# Mutating a minibinder against the F-box protein At1g05080

The starting design was a 68-residue minibinder that the prediction could not seat reliably anywhere on its target, the putative FBD-associated F-box protein At1g05080 isoform X2 from Camelineae.

Target sequence: MITIGAGQKTAMVEIAVVWCSTIKFSRLRQCRISPQESDWMEPTIILLENAPELKHLIVDYTCTKQPENLPLSWNQPSFVPGCLSSQLETFEWEAYGGREEEEHFLAYVLANSNFLKTATISLGSSFSLEEKQMMIEGLKDIPKVSTEAKLVFDI

Starting design: MKTFEETFAEYSEQEREAILARWEFYREKGGEPDISLESFYNLQQKDGGLNFNEGIRAMAYKLEKEAQ

Computed backbone of the complex, before any changes:
């Protein structure tokens, strides 16, 4: 008998994967992700594969209760969705939490978004000023494929 | 200029089913039980796109109803 999170969190992720993989979001230009109950990263990658016109992606933790308790897993895809490489113009992360998986996802977006104009990162309110400064220093080192893209920090 | 009916018909069957599922969920859980499909659709377009989590919840709700 396997009891490790397989029941409840797996079910919501499975629903999200089915939804994102069975629908072509052919006219979608903006997607806001507001994590509440499940890991959002895998289904988001699948959505990106099915959203060829997506220009704006927002990750919004501002209303998430206890975000450190929501599971994340990052498995870097071997492919790049076409909307990242050819369409995405803005990326926003509201209340960035600094988890390793969060940094990996952000790095993936920055490394693959050839036409990105702006990436805006607001840091979670629970961090001290010193912690925010250290986080910003680390984030500035992340490579961007779009060298003219502006990386903006909202403290 | 296309009518709503013409625009809606241009979506794939899968996309139309997803829009209808979001509309039904919104009517039942979003506090506007009398909103028309067209008004719902126009509201979502004014927001500039997809609320990802609301879409997932709408799909979960649809699957739960189909299992009854």
């Amino acid at each position: 008998m396997i009891t490790i999170g397989a029941g409840q969190k797996t079910a919501m992720v499975e629903i999200a994967v089915v939804w994102c993989s069975t629908i072509k979001f052919s006219r979608l230009r903006q997607c806001r992700i507001s994590p509440q109950e499940s890991d959002w990263m895998e289904p988001t990658i699948i959505l990106l594969e099915n959203a060829p016109e997506l220009k704006h992606l927002i990750v919004d933790y501002t209303c998430t209760k206890q975000p450190e308790n929501l599971p994340l897993s990052w498995n870097q895809p071997s492919f790049v969705p076409g909307c990242l490489s050819s369409q995405l113009e803005t990326f926003e992360w509201e209340a960035y939490g600094g988890r390793e998986e969060e940094e990996h996802f952000l790095a993936y977006v920055l490394a693959n978004s050839n036409f990105l104009k702006t990436a805006t990162i607001s840091l979670g309110s629970s961090f001290s000023l010193e912690e925010k400064q250290m986080m910003i220093e680390g984030l500035k080192d992340i490579p961007k494929v779009s060298t003219e893209a502006k990386l903006v920090f909202d403290i | 200029m296309k009518t709503f009916e013409e625009t809606f018909a241009e979506y794939s069957e899968q996309e139309r089913e997803a829009i209808l599922a979001r509309w039904e969920f919104y009517r039942e859980k979003g506090g506007e039980p009398d909103i028309s499909l067209e008004s719902f659709y126009n509201l979502q377009q004014k927001d500039g796109g997809l609320n990802f989590n609301e879409g997932i919840r709408a799909m979960a709700y649809k699957l739960e109803k189909e299992a009854q």

All structures and effects were computed rather than measured, with each outcome drawn from a comparison of modelled interfaces. Every mutant was made from, and judged against, the best design up to that point, called the template.

## Helix 4 and the target's strand

The first mutant, Phe52Leu in binder helix 4, was predicted to bind far better and became the template. The binder now had a defined position, with Leu52 nestled against target Trp19 and Ile33 and its backbone hydrogen-bonded to that of target Arg32. Leucine is hydrophobic like phenylalanine but smaller, so it probably fitted a space between the target's helix and strand that was awkward for a rigid ring.

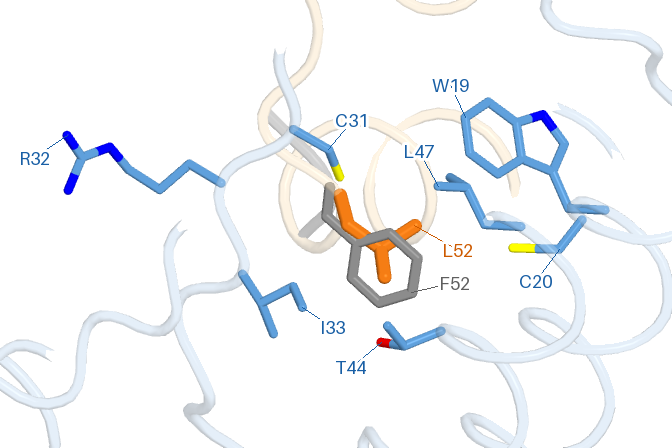
Phe52Leu, with the old side chain in gray, the new one in orange and target residues, including Trp19, Arg32 and Ile33, in blue. Only one of the repeated predictions is pictured each time, with dashes for its possible hydrogen bonds; a bond that most other predictions lack is treated as absent in the text.

Leu52Gln with Ala60Val, both in helix 4, made predicted binding far worse, and the binder's placement became uncertain again. Glutamine put a polar amide where leucine had met target Trp19 and Ile33, while valine added a branch where alanine had rested on target Met12. Either mutation could have been responsible.

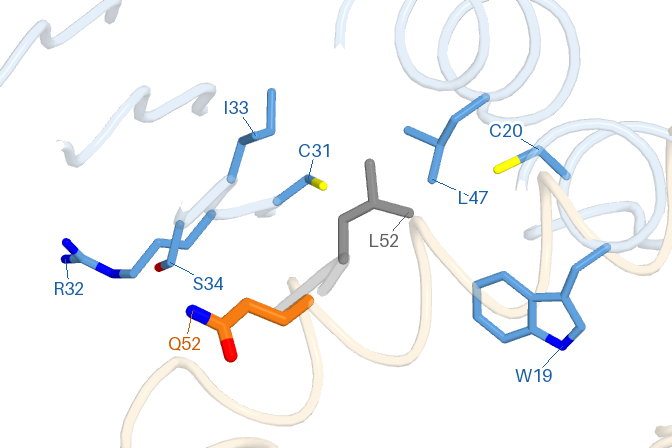
Leu52Gln, laid onto the template's pose, near target Trp19, Arg32 and Ile33.

## Helix 2 and the binder's strand

A mutant combining Glu15Gln and Ala18Ile in helix 2 with Gly48Thr in a loop was predicted to bind far worse. No dependable complex emerged. In the template, Glu15 had lain against target Lys24 and hydrogen-bonded to target Ser26, Ala18 had touched target Trp19, and Gly48 had paired its backbone with target Gln30. Lost charge, added bulk and a stiffer loop were all plausible causes that this mutant could not separate.

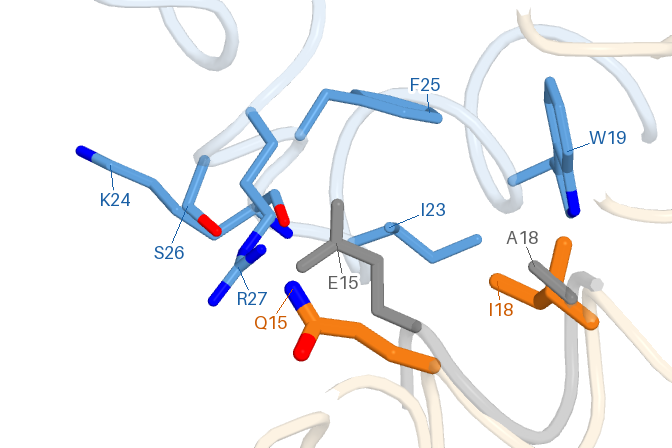
Glu15Gln and Ala18Ile, laid onto the template's pose, with target Trp19 and Ile23 through Arg27.

With Gln44Asn in helix 3 and Gly49Tyr in the binder's strand, the design was predicted to bind better, and both mutations were carried forward. Gly49 had only grazed target Leu28 and Gln30, whereas tyrosine lay against target Gln30 and Arg32. Binder Gly48 gained a backbone hydrogen bond with target Arg29, and binder Asp47 lost one to target Gln30. Position 44 made no lasting contact in either form, so the added aromatic surface seemed the likelier cause, although it was not tested alone.

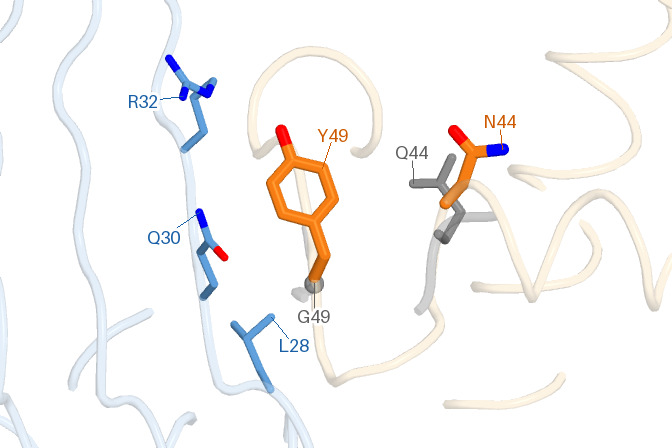
Gly49Tyr and Gln44Asn, with target Leu28, Gln30 and Arg32.

Leu50Asp, one step along the strand, gave a mutant predicted to bind far worse. Leucine had sat among target Trp19, Phe25 and Leu28 while its backbone paired with target Gln30 and Arg32. With aspartate the binder found no settled position, probably because burying a charge among those nonpolar side chains is costly.

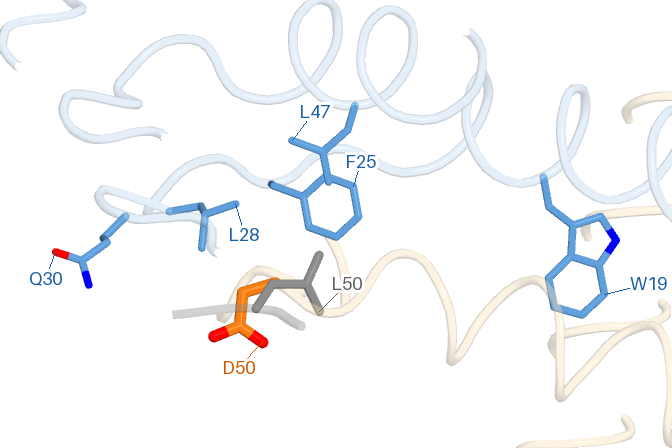
Leu50Asp among target Trp19, Phe25, Leu28, Gln30 and Leu47.

## Helix 4 and the target's helical face

The pair Tyr49Phe, in the strand, and Met59Gly, in helix 4, was predicted to bind far worse and could not be placed with confidence. Phenylalanine kept the ring that had met target Gln30 and Arg32 but lacked its hydroxyl. Glycine removed the whole side chain that had covered target Ile15 and Trp19, and it also tends to destabilize helices. The second change was chemically more drastic, but their shares remained unknown.

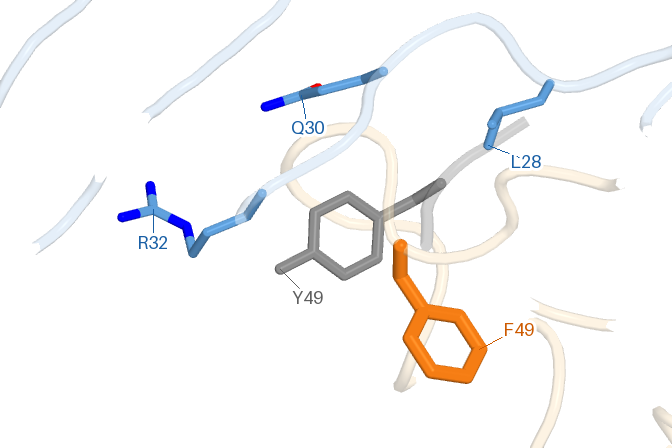
Tyr49Phe, laid onto the template's pose, beside target Leu28, Gln30 and Arg32.

Ala60Leu alone left predicted binding far worse, with no clear docking arrangement. Alanine's methyl group had already reached from helix 4 to target Met12, which suggested that there was little room for more. The earlier mutant containing valine at this position was consistent with that reading.

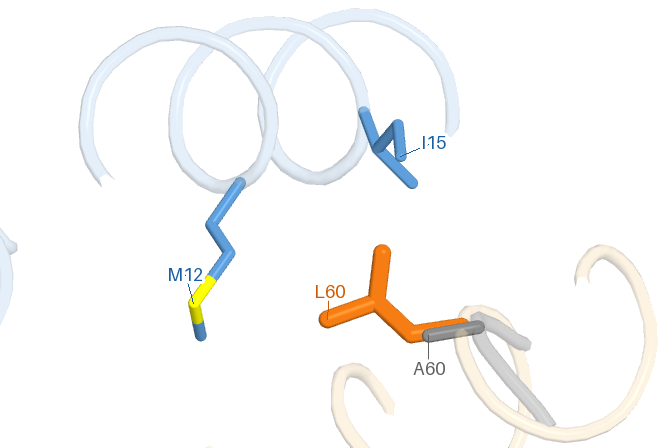
Ala60Leu facing target Met12 and Ile15.

At the neighbouring position, Met59Tyr was predicted to bind better and entered the template. Tyrosine kept methionine's contacts with target Ile15 and Trp19 and also reached target Val18, so its broad ring probably covered this hydrophobic helix face more fully. Elsewhere, binder Glu15 gained contact with target Phe25 and Ser26 and a hydrogen bond to the backbone of target Arg27, hinting that the whole binder had settled a little differently.

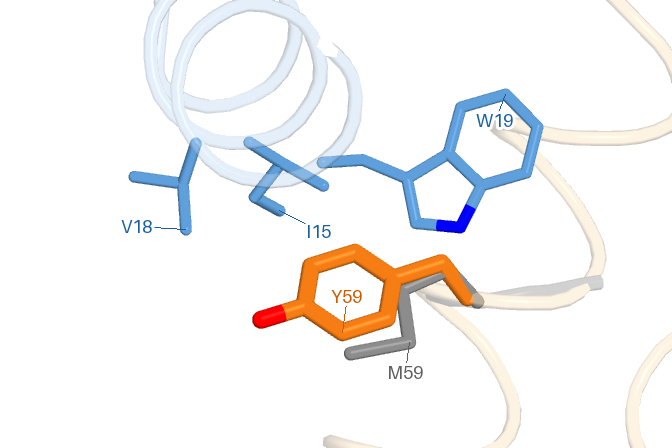
Met59Tyr with target Ile15, Val18 and Trp19.

Three helix 4 mutations together, Gly55Phe, Ile56Arg and Tyr59Ser, yielded a design predicted to bind worse. Where glycine had only brushed target Trp19, Phe55 met target Trp19, Cys20 and Phe25. Arg56 gave up isoleucine's contacts with target Ala16 and Trp19, instead touching target Pro43 and hydrogen-bonding to target Ser38 and the backbone of target Asp39. Ser59 retained target Trp19 but lost Ile15 and Val18.

The changes spread further. Binder Glu17 and Lys62 reached target Trp19 as binder Ala18 left it, binder Leu52 gained target Thr44, and binder Glu15 lost part of its hold on target Ser26 and Arg27. The new contacts apparently did not make up for the old ones.

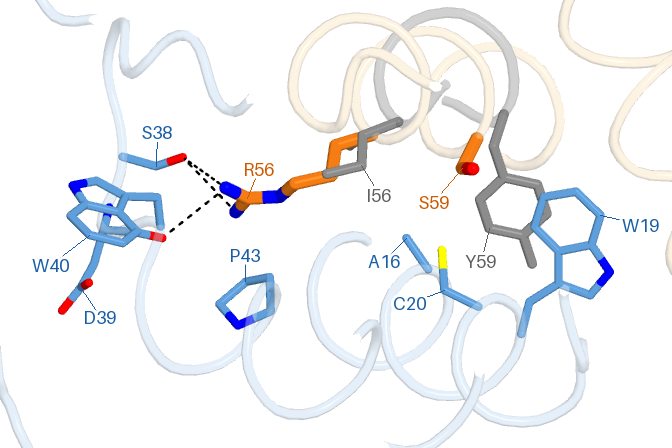
Ile56Arg and Tyr59Ser, with target residues including Ala16, Trp19, Ser38, Asp39 and Pro43.

## Helices 1 to 3

Glu10Gln in helix 1 with Glu15Ile in helix 2 was predicted to bind far worse, and the binder's position became unresolved. Glu10 had formed a salt bridge with target Arg27, and Glu15 had hydrogen-bonded to the target loop at Ser26 and Arg27. Removing both negative charges beside a loop bearing lysine and arginine probably undid a polar anchor, though neither mutation was isolated.

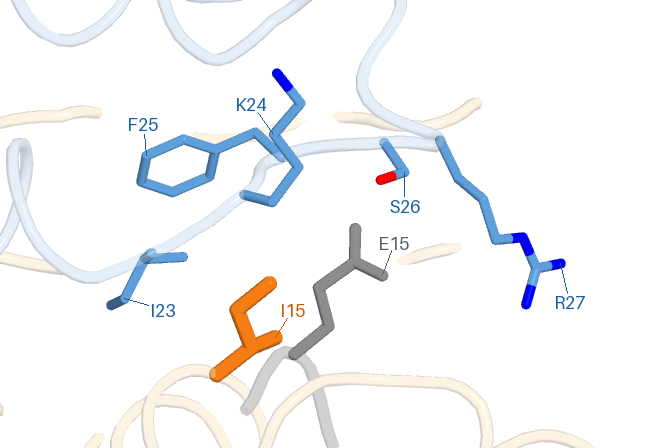
Glu15Ile beside target Ile23 through Arg27.

Tyr41Phe in helix 3 left predicted binding essentially unchanged, and the template kept its tyrosine. Neither residue touched the target consistently, so the hydroxyl seemed to have no role at the interface.

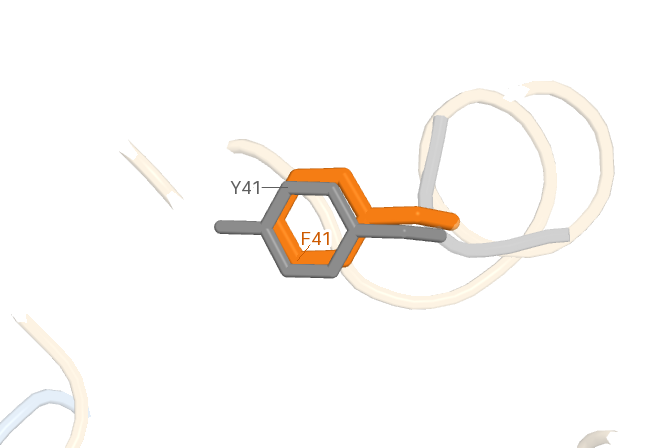
Tyr41Phe, with no target residue close enough to be drawn.

## Around target Trp19

The strand mutant Leu50Pro was predicted to bind far worse and had no reliable placement. Proline lacks the backbone amide hydrogen used in strand pairing, so it probably disrupted the link to target Gln30 and Arg32. Like aspartate, it was also a poor substitute for leucine's hydrophobic reach toward target Trp19, Phe25 and Leu28.

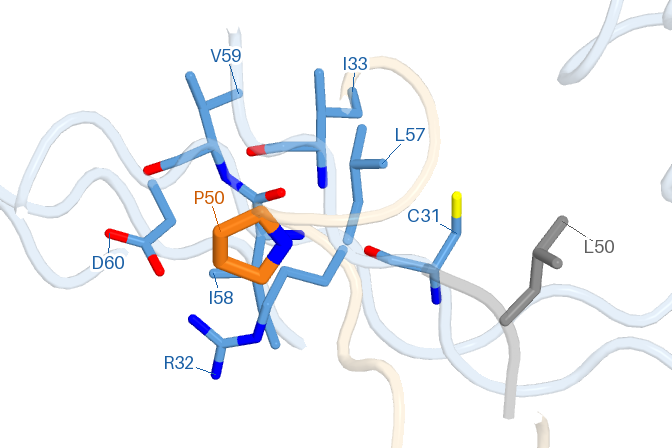
Leu50Pro, laid onto the template's pose, with target Cys31 through Ile33 and Leu57 through Asp60.

With Gly55Trp in helix 4, predicted binding was far worse. Tryptophan pressed against target Trp19, which glycine had scarcely reached, but binder Glu15 lost its packing against target Phe25 and Ser26 and its hydrogen bond to the backbone of target Arg27. The large ring may have acted as a wedge, shifting the binder away from that loop.

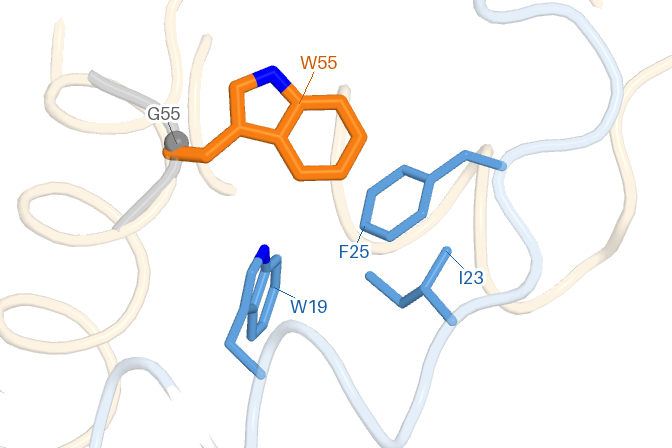
Gly55Trp with target Trp19, Ile23 and Phe25.

Gly55Met, at the same site, was predicted to bind worse. Methionine contacted target Trp19 and Phe25, yet the same contacts of binder Glu15 disappeared. Its flexible chain was perhaps easier to accommodate than tryptophan. Still, every mutant with a side chain at position 55 had loosened Glu15, suggesting that glycine let the two proteins approach closely.

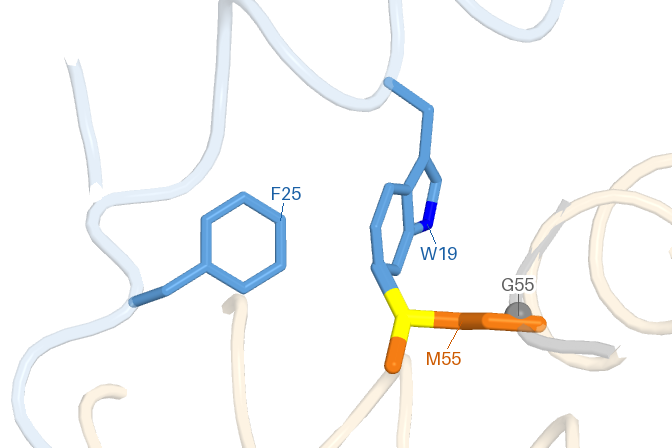
Gly55Met with target Trp19 and Phe25.

## Helix 2 and its surroundings

Glu15Tyr in helix 2 produced a mutant predicted to bind worse. Tyrosine lay against target Ile23 and Phe25 but made none of glutamate's hydrogen bonds to target Ser26 and Arg27. Binder Tyr49 also lost a hydrogen bond to target Arg32. The target loop seemed better served by a carboxylate, which can accept hydrogen bonds from backbone amides and a serine hydroxyl at once, than by aromatic packing.

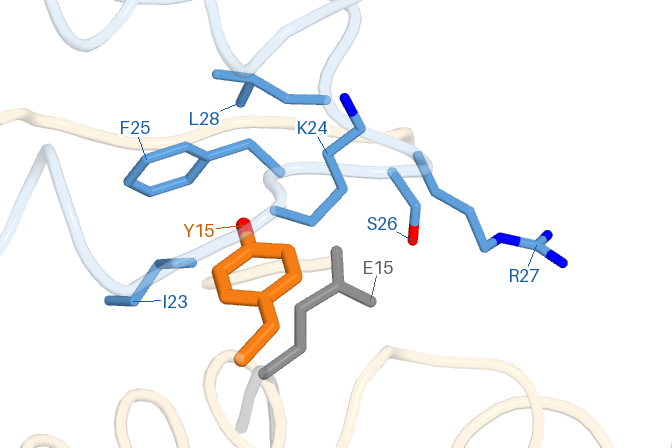
Glu15Tyr beside target Ile23 through Leu28.

For Glu15Asp, predicted binding was far worse, and no well-defined complex remained. Aspartate has the same charge as glutamate but is one methylene shorter. Charge alone was therefore not enough, and the carboxylate probably needed glutamate's length to reach target Ser26 and Arg27.

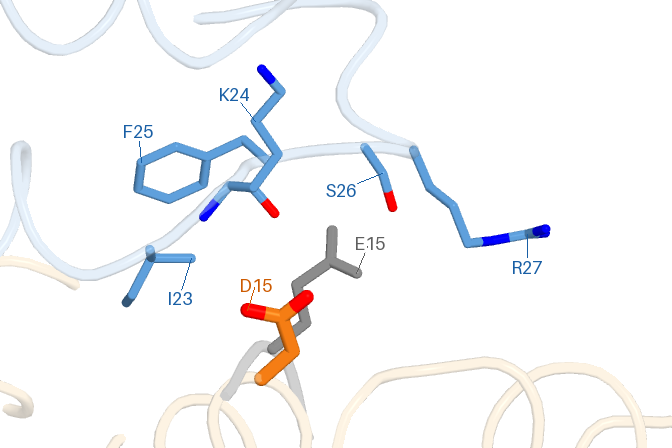
Glu15Asp, laid onto the template's pose, beside target Ile23 through Arg27.

A mutant carrying Arg22Gln in helix 2, Gly30Gln in a binder loop and Leu43Glu in helix 3 was predicted to bind better and became the template. None of the old residues had held a persistent contact with the target. Of the new ones, only Gln22 lightly brushed target Trp19, while binder Glu15 lost its packing against target Ser26. The contacts did not explain the gain, and no single mutation could be credited.

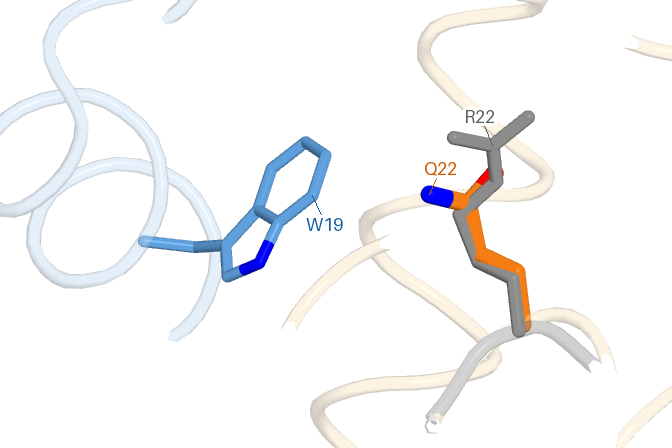
Arg22Gln with target Trp19.

## The interface as a whole

That template was the best design overall, with a confidently modelled interface, and it was predicted to bind far better than the start. It carried Arg22Gln, Gly30Gln, Leu43Glu, Gln44Asn, Gly49Tyr, Phe52Leu and Met59Tyr.

Final design: MKTFEETFAEYSEQEREAILAQWEFYREKQGEPDISLESFYNENQKDGYLNLNEGIRAYAYKLEKEAQ

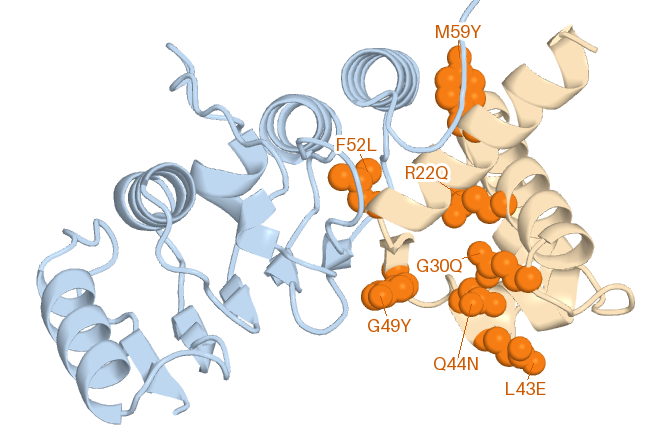
The whole final complex, with the target in pale blue, the binder in pale orange and side chains that differ from the start as orange spheres.

The predictions favored a closely fitted hydrophobic cluster around target Trp19, built from binder Ala18, Leu50, Leu52, Ile56 and Tyr59. Single mutations supported leucine at positions 50 and 52 and tyrosine at 59. Binder Ala60 and Leu63 extended this surface to target Ile15, with Ala60 also meeting target Met12.

Polar contacts flanked the cluster. The backbones of binder Gly48, Leu50 and Leu52 paired with target Arg29, Gln30 and Arg32. Alongside them, binder Tyr49 lay against and hydrogen-bonded to target Arg32, and binder Asn51 and Asn53 hydrogen-bonded to target Ser34. At the target loop from Lys24 to Arg27, the predictions favored glutamate at binder position 15 over every replacement tried, accompanied by the salt bridge from binder Glu10.

By these predictions, a binder for this target should avoid a charge or proline at position 50, phenylalanine at 52, and a shorter or uncharged side chain at 15. They also favored keeping positions 55 and 60 small, since extra bulk there went with worse predicted binding even when it added local contacts.